# An antibody Fv against Spiroplasma ribosome-binding factor A

The starting Fv sits across a loop of ribosome-binding factor A from an unclassified Spiroplasma, with CDR-H3 and CDR-L3 holding the loop and the start of the helix after it. All structures and effects on binding described here are calculated, and none has been measured.

Target sequence: MSVQTERLQAEIMKYLGLMLNREFPNSKYMDKISIHEVRLTTDKRIAKVYYSIWLQDVNIKNVEEEIKKHSRYLRGLLAKKINTRVMPELSFEYDTALETANRIEDIIKANKQGK

Starting design: VH: QVQLQQSDAELVKPGASVKISCKASGYTFTDYYMHWVKQKPEQGLEWIGYIDVEDGDTKYNEKFKGKATLTADKSSSTAYMQLNSLTSEDSAVYFCKMQSSPYWGQGTTLTVSS VL: DIVMTQSQKFMSTSLGNRVSVTCKASQNVYNLVAWFQQKPGQSPKTLIYSASKRQSGVPDRFTGSGSGTDFTLTINNVQSEDLAEYFCQQHYGDPSTFGGGTKLEIK

Numbering runs sequentially along each chain. Binder residues carry VH or VL, and the others belong to the target. The central loop runs from Trp54 to Asn59, with VH Lys97 forming a salt bridge to its Asp57. On one side VH covers Lys28 and Tyr29; on the other, CDR-L1 lies against Ile60, Tyr94 and Glu99. Each trial is compared with the parent, the best design up to that point.

## The flanks of the central loop

Trial 1 changes VH Tyr33 to Thr, VH Lys97 to Asn and VL Leu32 to Ile. In the parent these cover Lys28 and Tyr29, pair with Asp57, and rest on Ile60 and Tyr94, respectively. The set is predicted to impair binding. No reliable pose emerges, though losing a ring and a salt bridge together is a plausible cost.

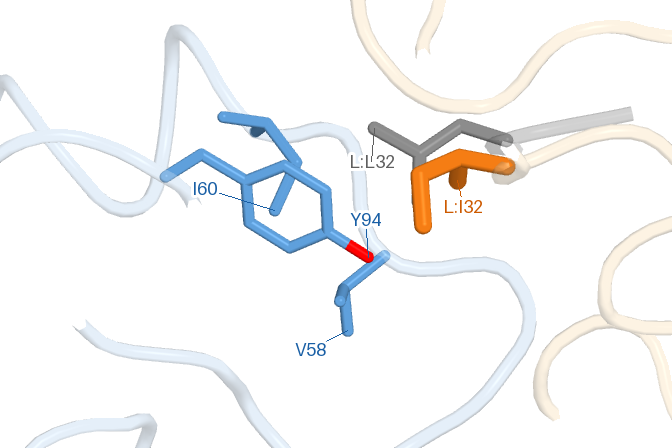
VL Leu32 to Ile, overlaid on the parent's pose near Val58, Ile60 and Tyr94, with the old side chain gray, the new one orange and the target blue. Here and below, any dashes link polar atoms that lie close in one sampled model; the discussion ignores those that don't recur across predictions.

Trial 2 takes VH Asp52 to Glu, beside Lys28, and framework VL Tyr49 to Ala, removing a ring that lies on Gln56. Binding is predicted to suffer, and the pose is uncertain. Alanine may leave Gln56 uncovered, but the glutamate could also be responsible.

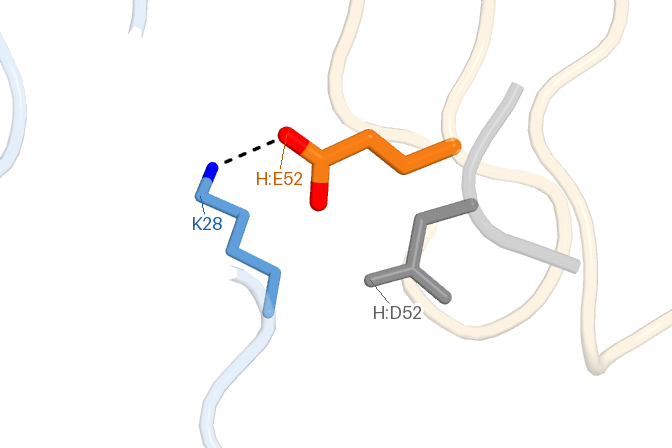
VH Asp52 to Glu, with target Lys28.

Trial 3 makes one change, VL Tyr30 to Lys, where the ring rests against Tyr94 and Glu99. It is predicted to improve binding and becomes the parent. The lysine forms a salt bridge with Glu99 and a hydrogen bond to the Tyr94 backbone, suggesting that this acidic edge suits a flexible cation. Elsewhere VL Gln55 gains a hydrogen bond to Gln56, while VL Tyr92 loses its hold on Lys61.

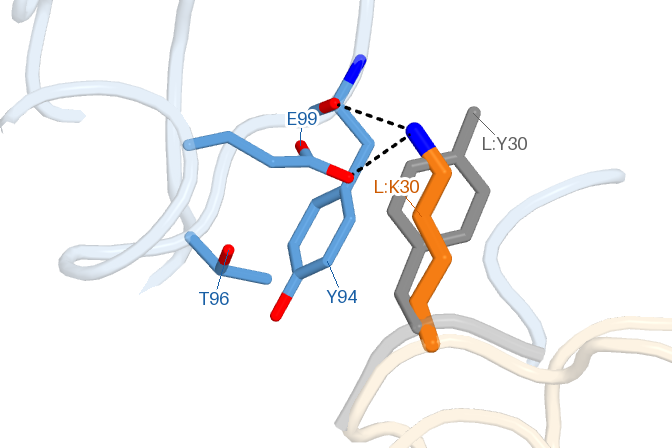
VL Tyr30 to Lys, with target Tyr94, Thr96 and Glu99.

## Around target Ile60 and Lys28

Trial 4 changes VL Gly93 to Ala, at a CDR-L3 position whose backbone hydrogen-bonds to Asn59. This alone is predicted to impair binding severely. The complex cannot be placed reliably; perhaps there is no room for a methyl group, or the loop needs a conformation that favors glycine.

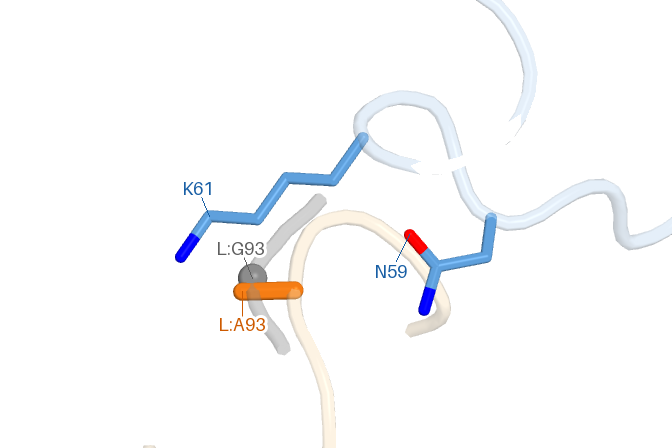
VL Gly93 to Ala, with target Asn59 and Lys61.

Trial 5 combines VH Tyr50 to Phe, against Asn62, with VL Leu32 to Glu, against Ile60 and Tyr94. The prediction is a large loss of binding, with no settled pose. A carboxylate would be poorly solvated on that hydrophobic patch, although the missing hydroxyl may matter too.

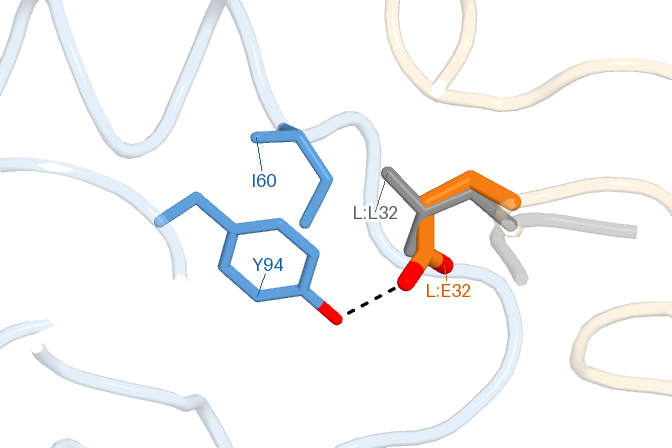
VL Leu32 to Glu, with target Ile60 and Tyr94.

In trial 6 the changes are VH Tyr33 to Ile, VH Ser100 to Ile and VL Tyr92 to Phe. The first site covers Lys28 and Tyr29, the second meets Leu55, and the third only grazes Asn59 through Lys61. Together they are predicted to impair binding strongly. The pose is unresolved, so crowding by the branched residue in CDR-H3 is only a guess.

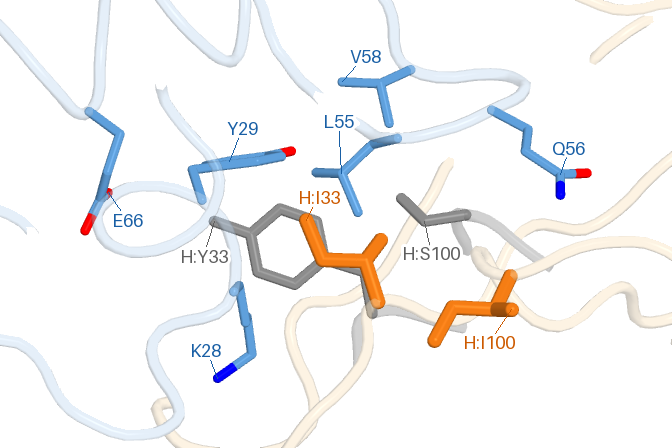
VH Ser100 to Ile and VH Tyr33 to Ile, overlaid on the parent's pose near target Lys28, Tyr29, Leu55 and Gln56.

Trial 7 pairs VH Thr30 to Ser, whose backbone bonds to Lys28, with VL Leu32 to Asn, on Ile60 and Tyr94. Predicted binding weakens, and no dependable pose is found. Serine could keep a backbone bond, so suspicion falls on the short, polar asparagine covering the patch poorly.

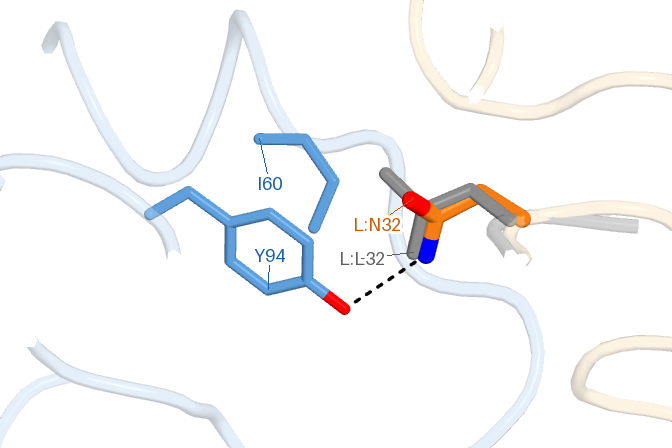
VL Leu32 to Asn, with target Ile60 and Tyr94.

Trial 8 changes VH Tyr33 to Val and VH Tyr50 to Arg, replacing the rings on Lys28 and Tyr29 and on Asn62. The pair is predicted to impair binding greatly. Its placement is uncertain, but it likely strips away packing surface while adding positive charge near a target lysine.

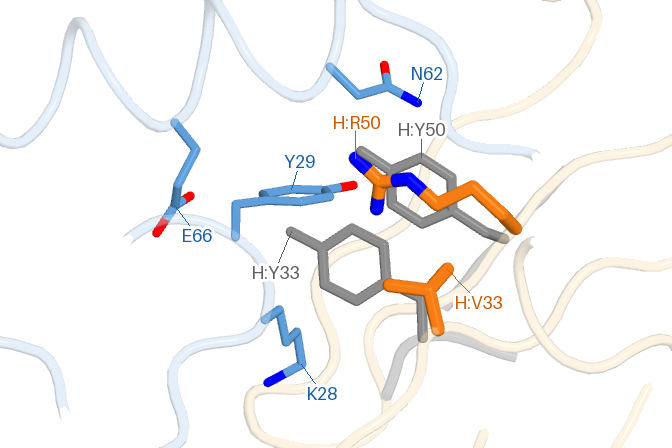
VH Tyr33 to Val and VH Tyr50 to Arg, overlaid on the parent's pose near target Lys28, Tyr29 and Asn62.

## Around target Leu55 and Gln56

Trial 9 brings VH Ser100 to Ile, VH Ser101 to Pro and VL Tyr92 to Leu. VH Ser100 meets Leu55, VH Ser101 brushes Gln56 and Asp57, and VL Tyr92 skims Asn59 through Lys61. Binding is predicted to fall sharply, without a credible pose. Added bulk and a rigid proline might distort the short CDR-H3.

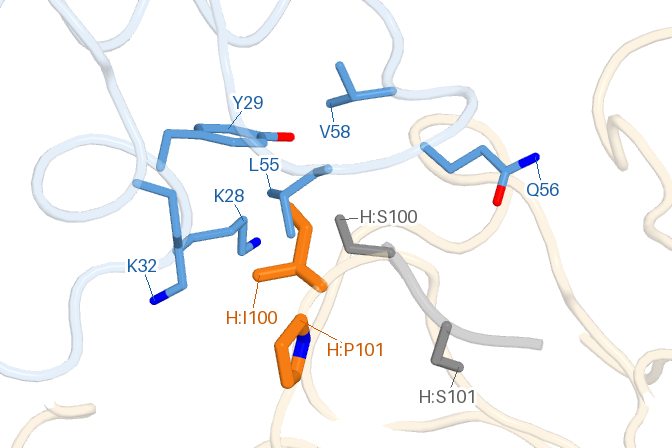
VH Ser100 to Ile and VH Ser101 to Pro, with target residues including Leu55, Gln56 and Val58.

Trial 10 changes VH Ser100 to Met, VL Lys30 to Arg and VL Gln55 to Thr. The old residues contact Leu55, Tyr94 and Glu99, and Gln56, respectively. The combination is predicted to impair binding badly and gives no trustworthy pose. Every enlargement of VH Ser100 has accompanied a loss, hinting at tight space, but none was tested alone.

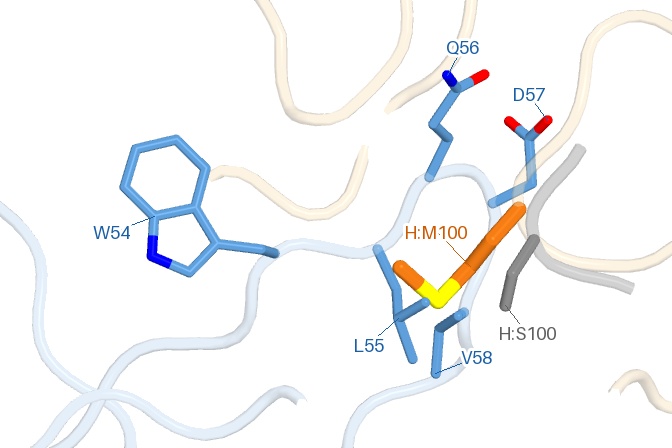
VH Ser100 to Met, overlaid on the parent's pose beside target Trp54 through Val58.

Trial 11 makes VH Asp31 to Gly, at the fringe of Lys28, and VL Tyr49 to Glu, against Gln56. A large drop in binding is predicted, and the pose is unclear. As with alanine earlier, losing the ring over Gln56 could contribute.

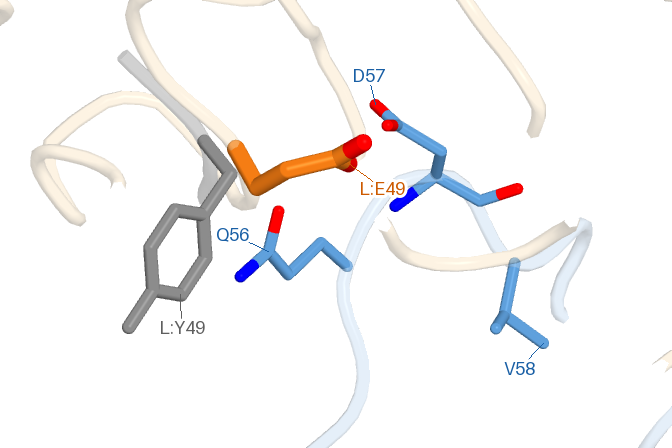
VL Tyr49 to Glu, overlaid on the parent's pose near target Gln56, Asp57 and Val58.

Trial 12 combines VH Asp31 to Tyr, VL Leu32 to Arg and VL Gln55 to His. In the parent these brush Lys28, lie on Ile60 and Tyr94, and hydrogen-bond to Gln56, respectively. The set is predicted to improve binding, and all three carry forward.

The arginine keeps the packing on Ile60 and Tyr94 and also hydrogen-bonds to the backbone of Leu55, Gln56 and Val58. A long aliphatic stem with a donor-rich tip could do what isoleucine, glutamate and asparagine cannot, though this change is not isolated. The new tyrosine has no stable contact, and the histidine only grazes Gln56. The pose also shifts: VH Tyr33 trades Tyr29 for Leu55, VH His35 reaches Asp57, and VH Asp52 loses a salt bridge to Lys28.

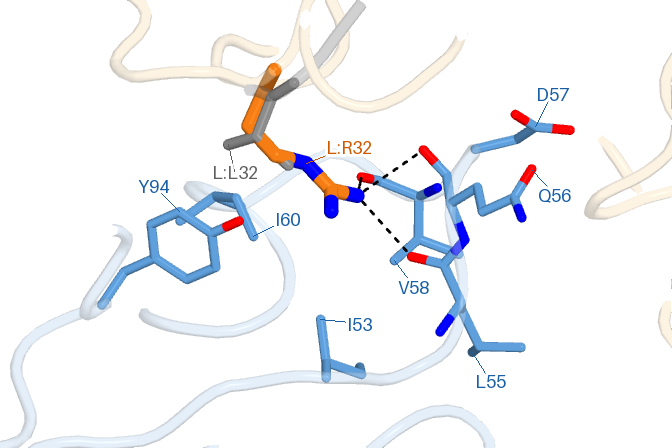
VL Leu32 to Arg, with target Leu55, Gln56, Val58, Ile60 and Tyr94 among the residues drawn.

## The loops around target Asp57

Trial 13 changes VL His91 to Gly. The histidine lies against Asp57 and bonds to its backbone, while its own main chain bonds to that of Ile60. Removing the side chain is predicted to impair binding severely. The Ile60 bond survives, but the Asp57 contacts vanish, as does the VH His35 contact there, and VH Tyr33 returns to Tyr29. The imidazole appears to help seat the central loop.

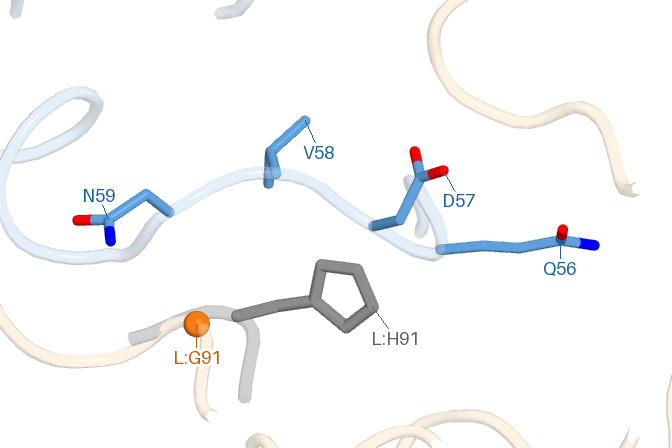
VL His91 to Gly, with target Gln56 through Asn59.

Trial 14 joins VL His91 to Gly, at Asp57 and Ile60, with VL Asp94 to Lys, replacing a hydrogen-bond partner of Asn62. Predicted binding is far weaker than the parent's, with no reliable pose. The glycine alone is already costly, so little can be said about the lysine.

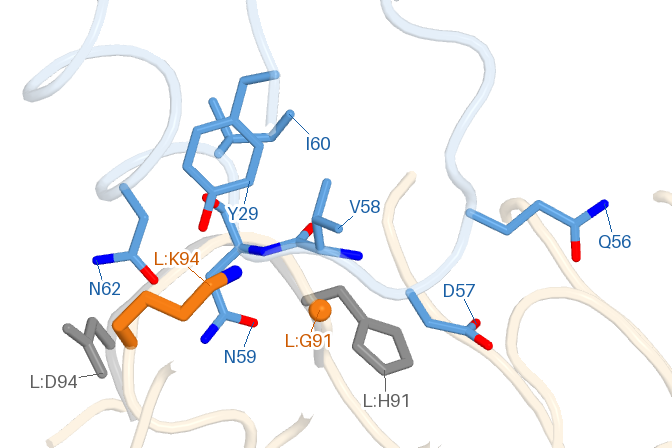
VL His91 to Gly and VL Asp94 to Lys, overlaid on the parent's pose near target Asp57, Ile60 and Asn62.

Trial 15 makes VH Ser101 to Arg and VL Ser96 to Val, where the serines lightly touch Gln56 and Asn59, respectively. The pair is predicted to impair binding heavily and leaves the pose undetermined. Such faint contacts do not explain the loss.

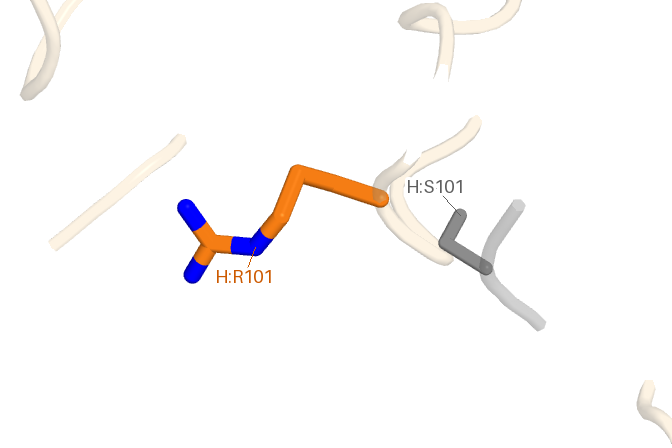
VH Ser101 to Arg, overlaid on the parent's pose, with no target residue near enough to draw.

Trial 16 takes VL Arg32 to Leu and VL Asp94 to Glu. The arginine ties the central loop's backbone to the Ile60 and Tyr94 patch, and the aspartate bonds to Asn62. Binding is predicted to weaken greatly, and no firm pose results. Leucine cannot supply the arginine's hydrogen bonds, a likely cost, though the glutamate may share the blame.

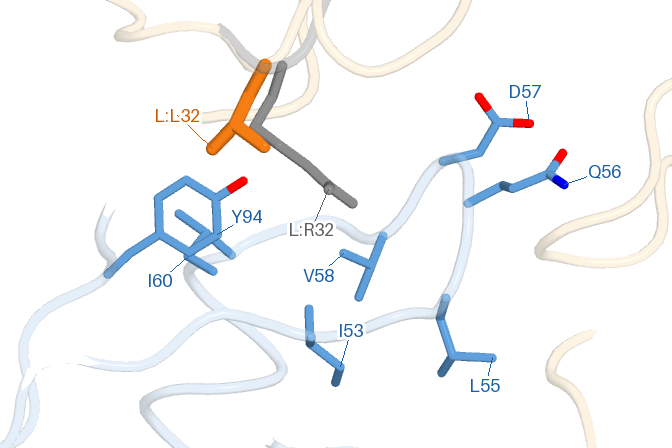
VL Arg32 to Leu, with target residues including Leu55, Gln56, Val58, Ile60 and Tyr94.

Trial 17 changes VH Asp55 to Trp, VL Arg32 to Pro and VL Tyr92 to Met. VH Asp55 just reaches Asn26, the arginine holds the central loop, and VL Tyr92 makes packing and backbone contacts with Ile60 and Lys61. These changes are predicted to impair binding substantially. The pose is unresolved, but proline would forfeit the arginine's reach and might strain CDR-L1.

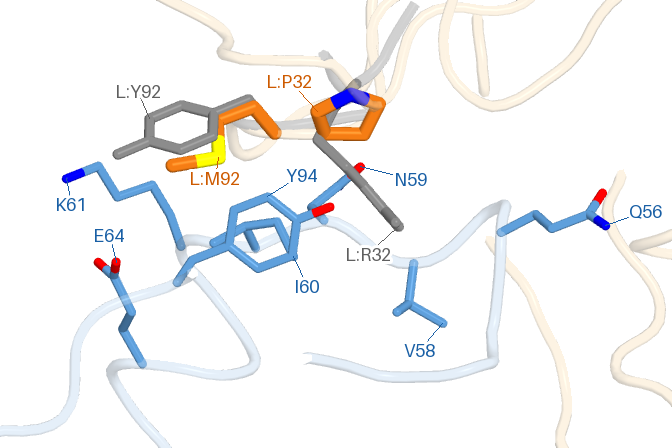
VL Arg32 to Pro and VL Tyr92 to Met, overlaid on the parent's pose near target Val58, Ile60, Lys61 and Tyr94.

Trial 18 combines VH Tyr31 to Asp, at a site without stable contact, with VH Gln99 to Glu, which lies against Leu55 and Asp57. The pair is predicted to improve binding greatly and is kept. The restored aspartate only brushes Trp54, whereas the glutamate retains its packing and adds hydrogen bonds to the backbone of Gln56 and Asp57. A carboxylate is a good acceptor for backbone amides, and nearby VH Lys97 may offset its repulsion with Asp57. That makes it the likelier contributor, though neither change is tested alone.

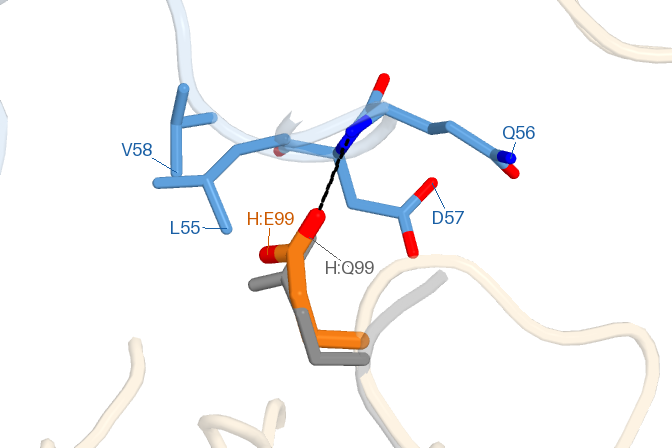
VH Gln99 to Glu, with target Leu55 through Val58.

## The complex as a whole

The design from trial 18 is the best overall, with a confidently modelled interface and much stronger predicted binding than the start. It differs by VL Tyr30 to Lys, VL Leu32 to Arg, VL Gln55 to His and VH Gln99 to Glu.

Final design: VH: QVQLQQSDAELVKPGASVKISCKASGYTFTDYYMHWVKQKPEQGLEWIGYIDVEDGDTKYNEKFKGKATLTADKSSSTAYMQLNSLTSEDSAVYFCKMESSPYWGQGTTLTVSS VL: DIVMTQSQKFMSTSLGNRVSVTCKASQNVKNRVAWFQQKPGQSPKTLIYSASKRHSGVPDRFTGSGSGTDFTLTINNVQSEDLAEYFCQQHYGDPSTFGGGTKLEIK

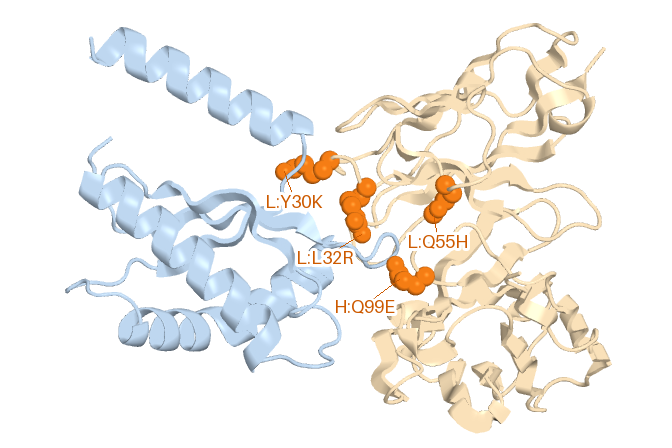
The whole final complex, with the target pale blue, the binder pale orange and side chains that differ from the start as orange spheres.

The predictions favor a binder that grips the backbone of the target's central loop from both sides, with a long hydrogen-bond donor at VL Arg32 and an acceptor at VH Glu99. Target Asp57 is met by the cation of VH Lys97 and the imidazole of VL His91. Lysine is favored over tyrosine at VL position 30, although in the final model it only rests on Tyr94, without the Glu99 salt bridge.

Around this core, the predictions favor keeping the tyrosines at VH 33 and 50 over Lys28 and Val58, at VL 49 over Gln56, and at VL 92 against Ile60, while VH Asp57 pairs with Lys28. The clearest things to avoid are adding a side chain at VL Gly93 and removing that of VL His91. Combined changes also argue, less directly, against bulk at VH Ser100 and Ser101 and against short or acidic residues at VL position 32.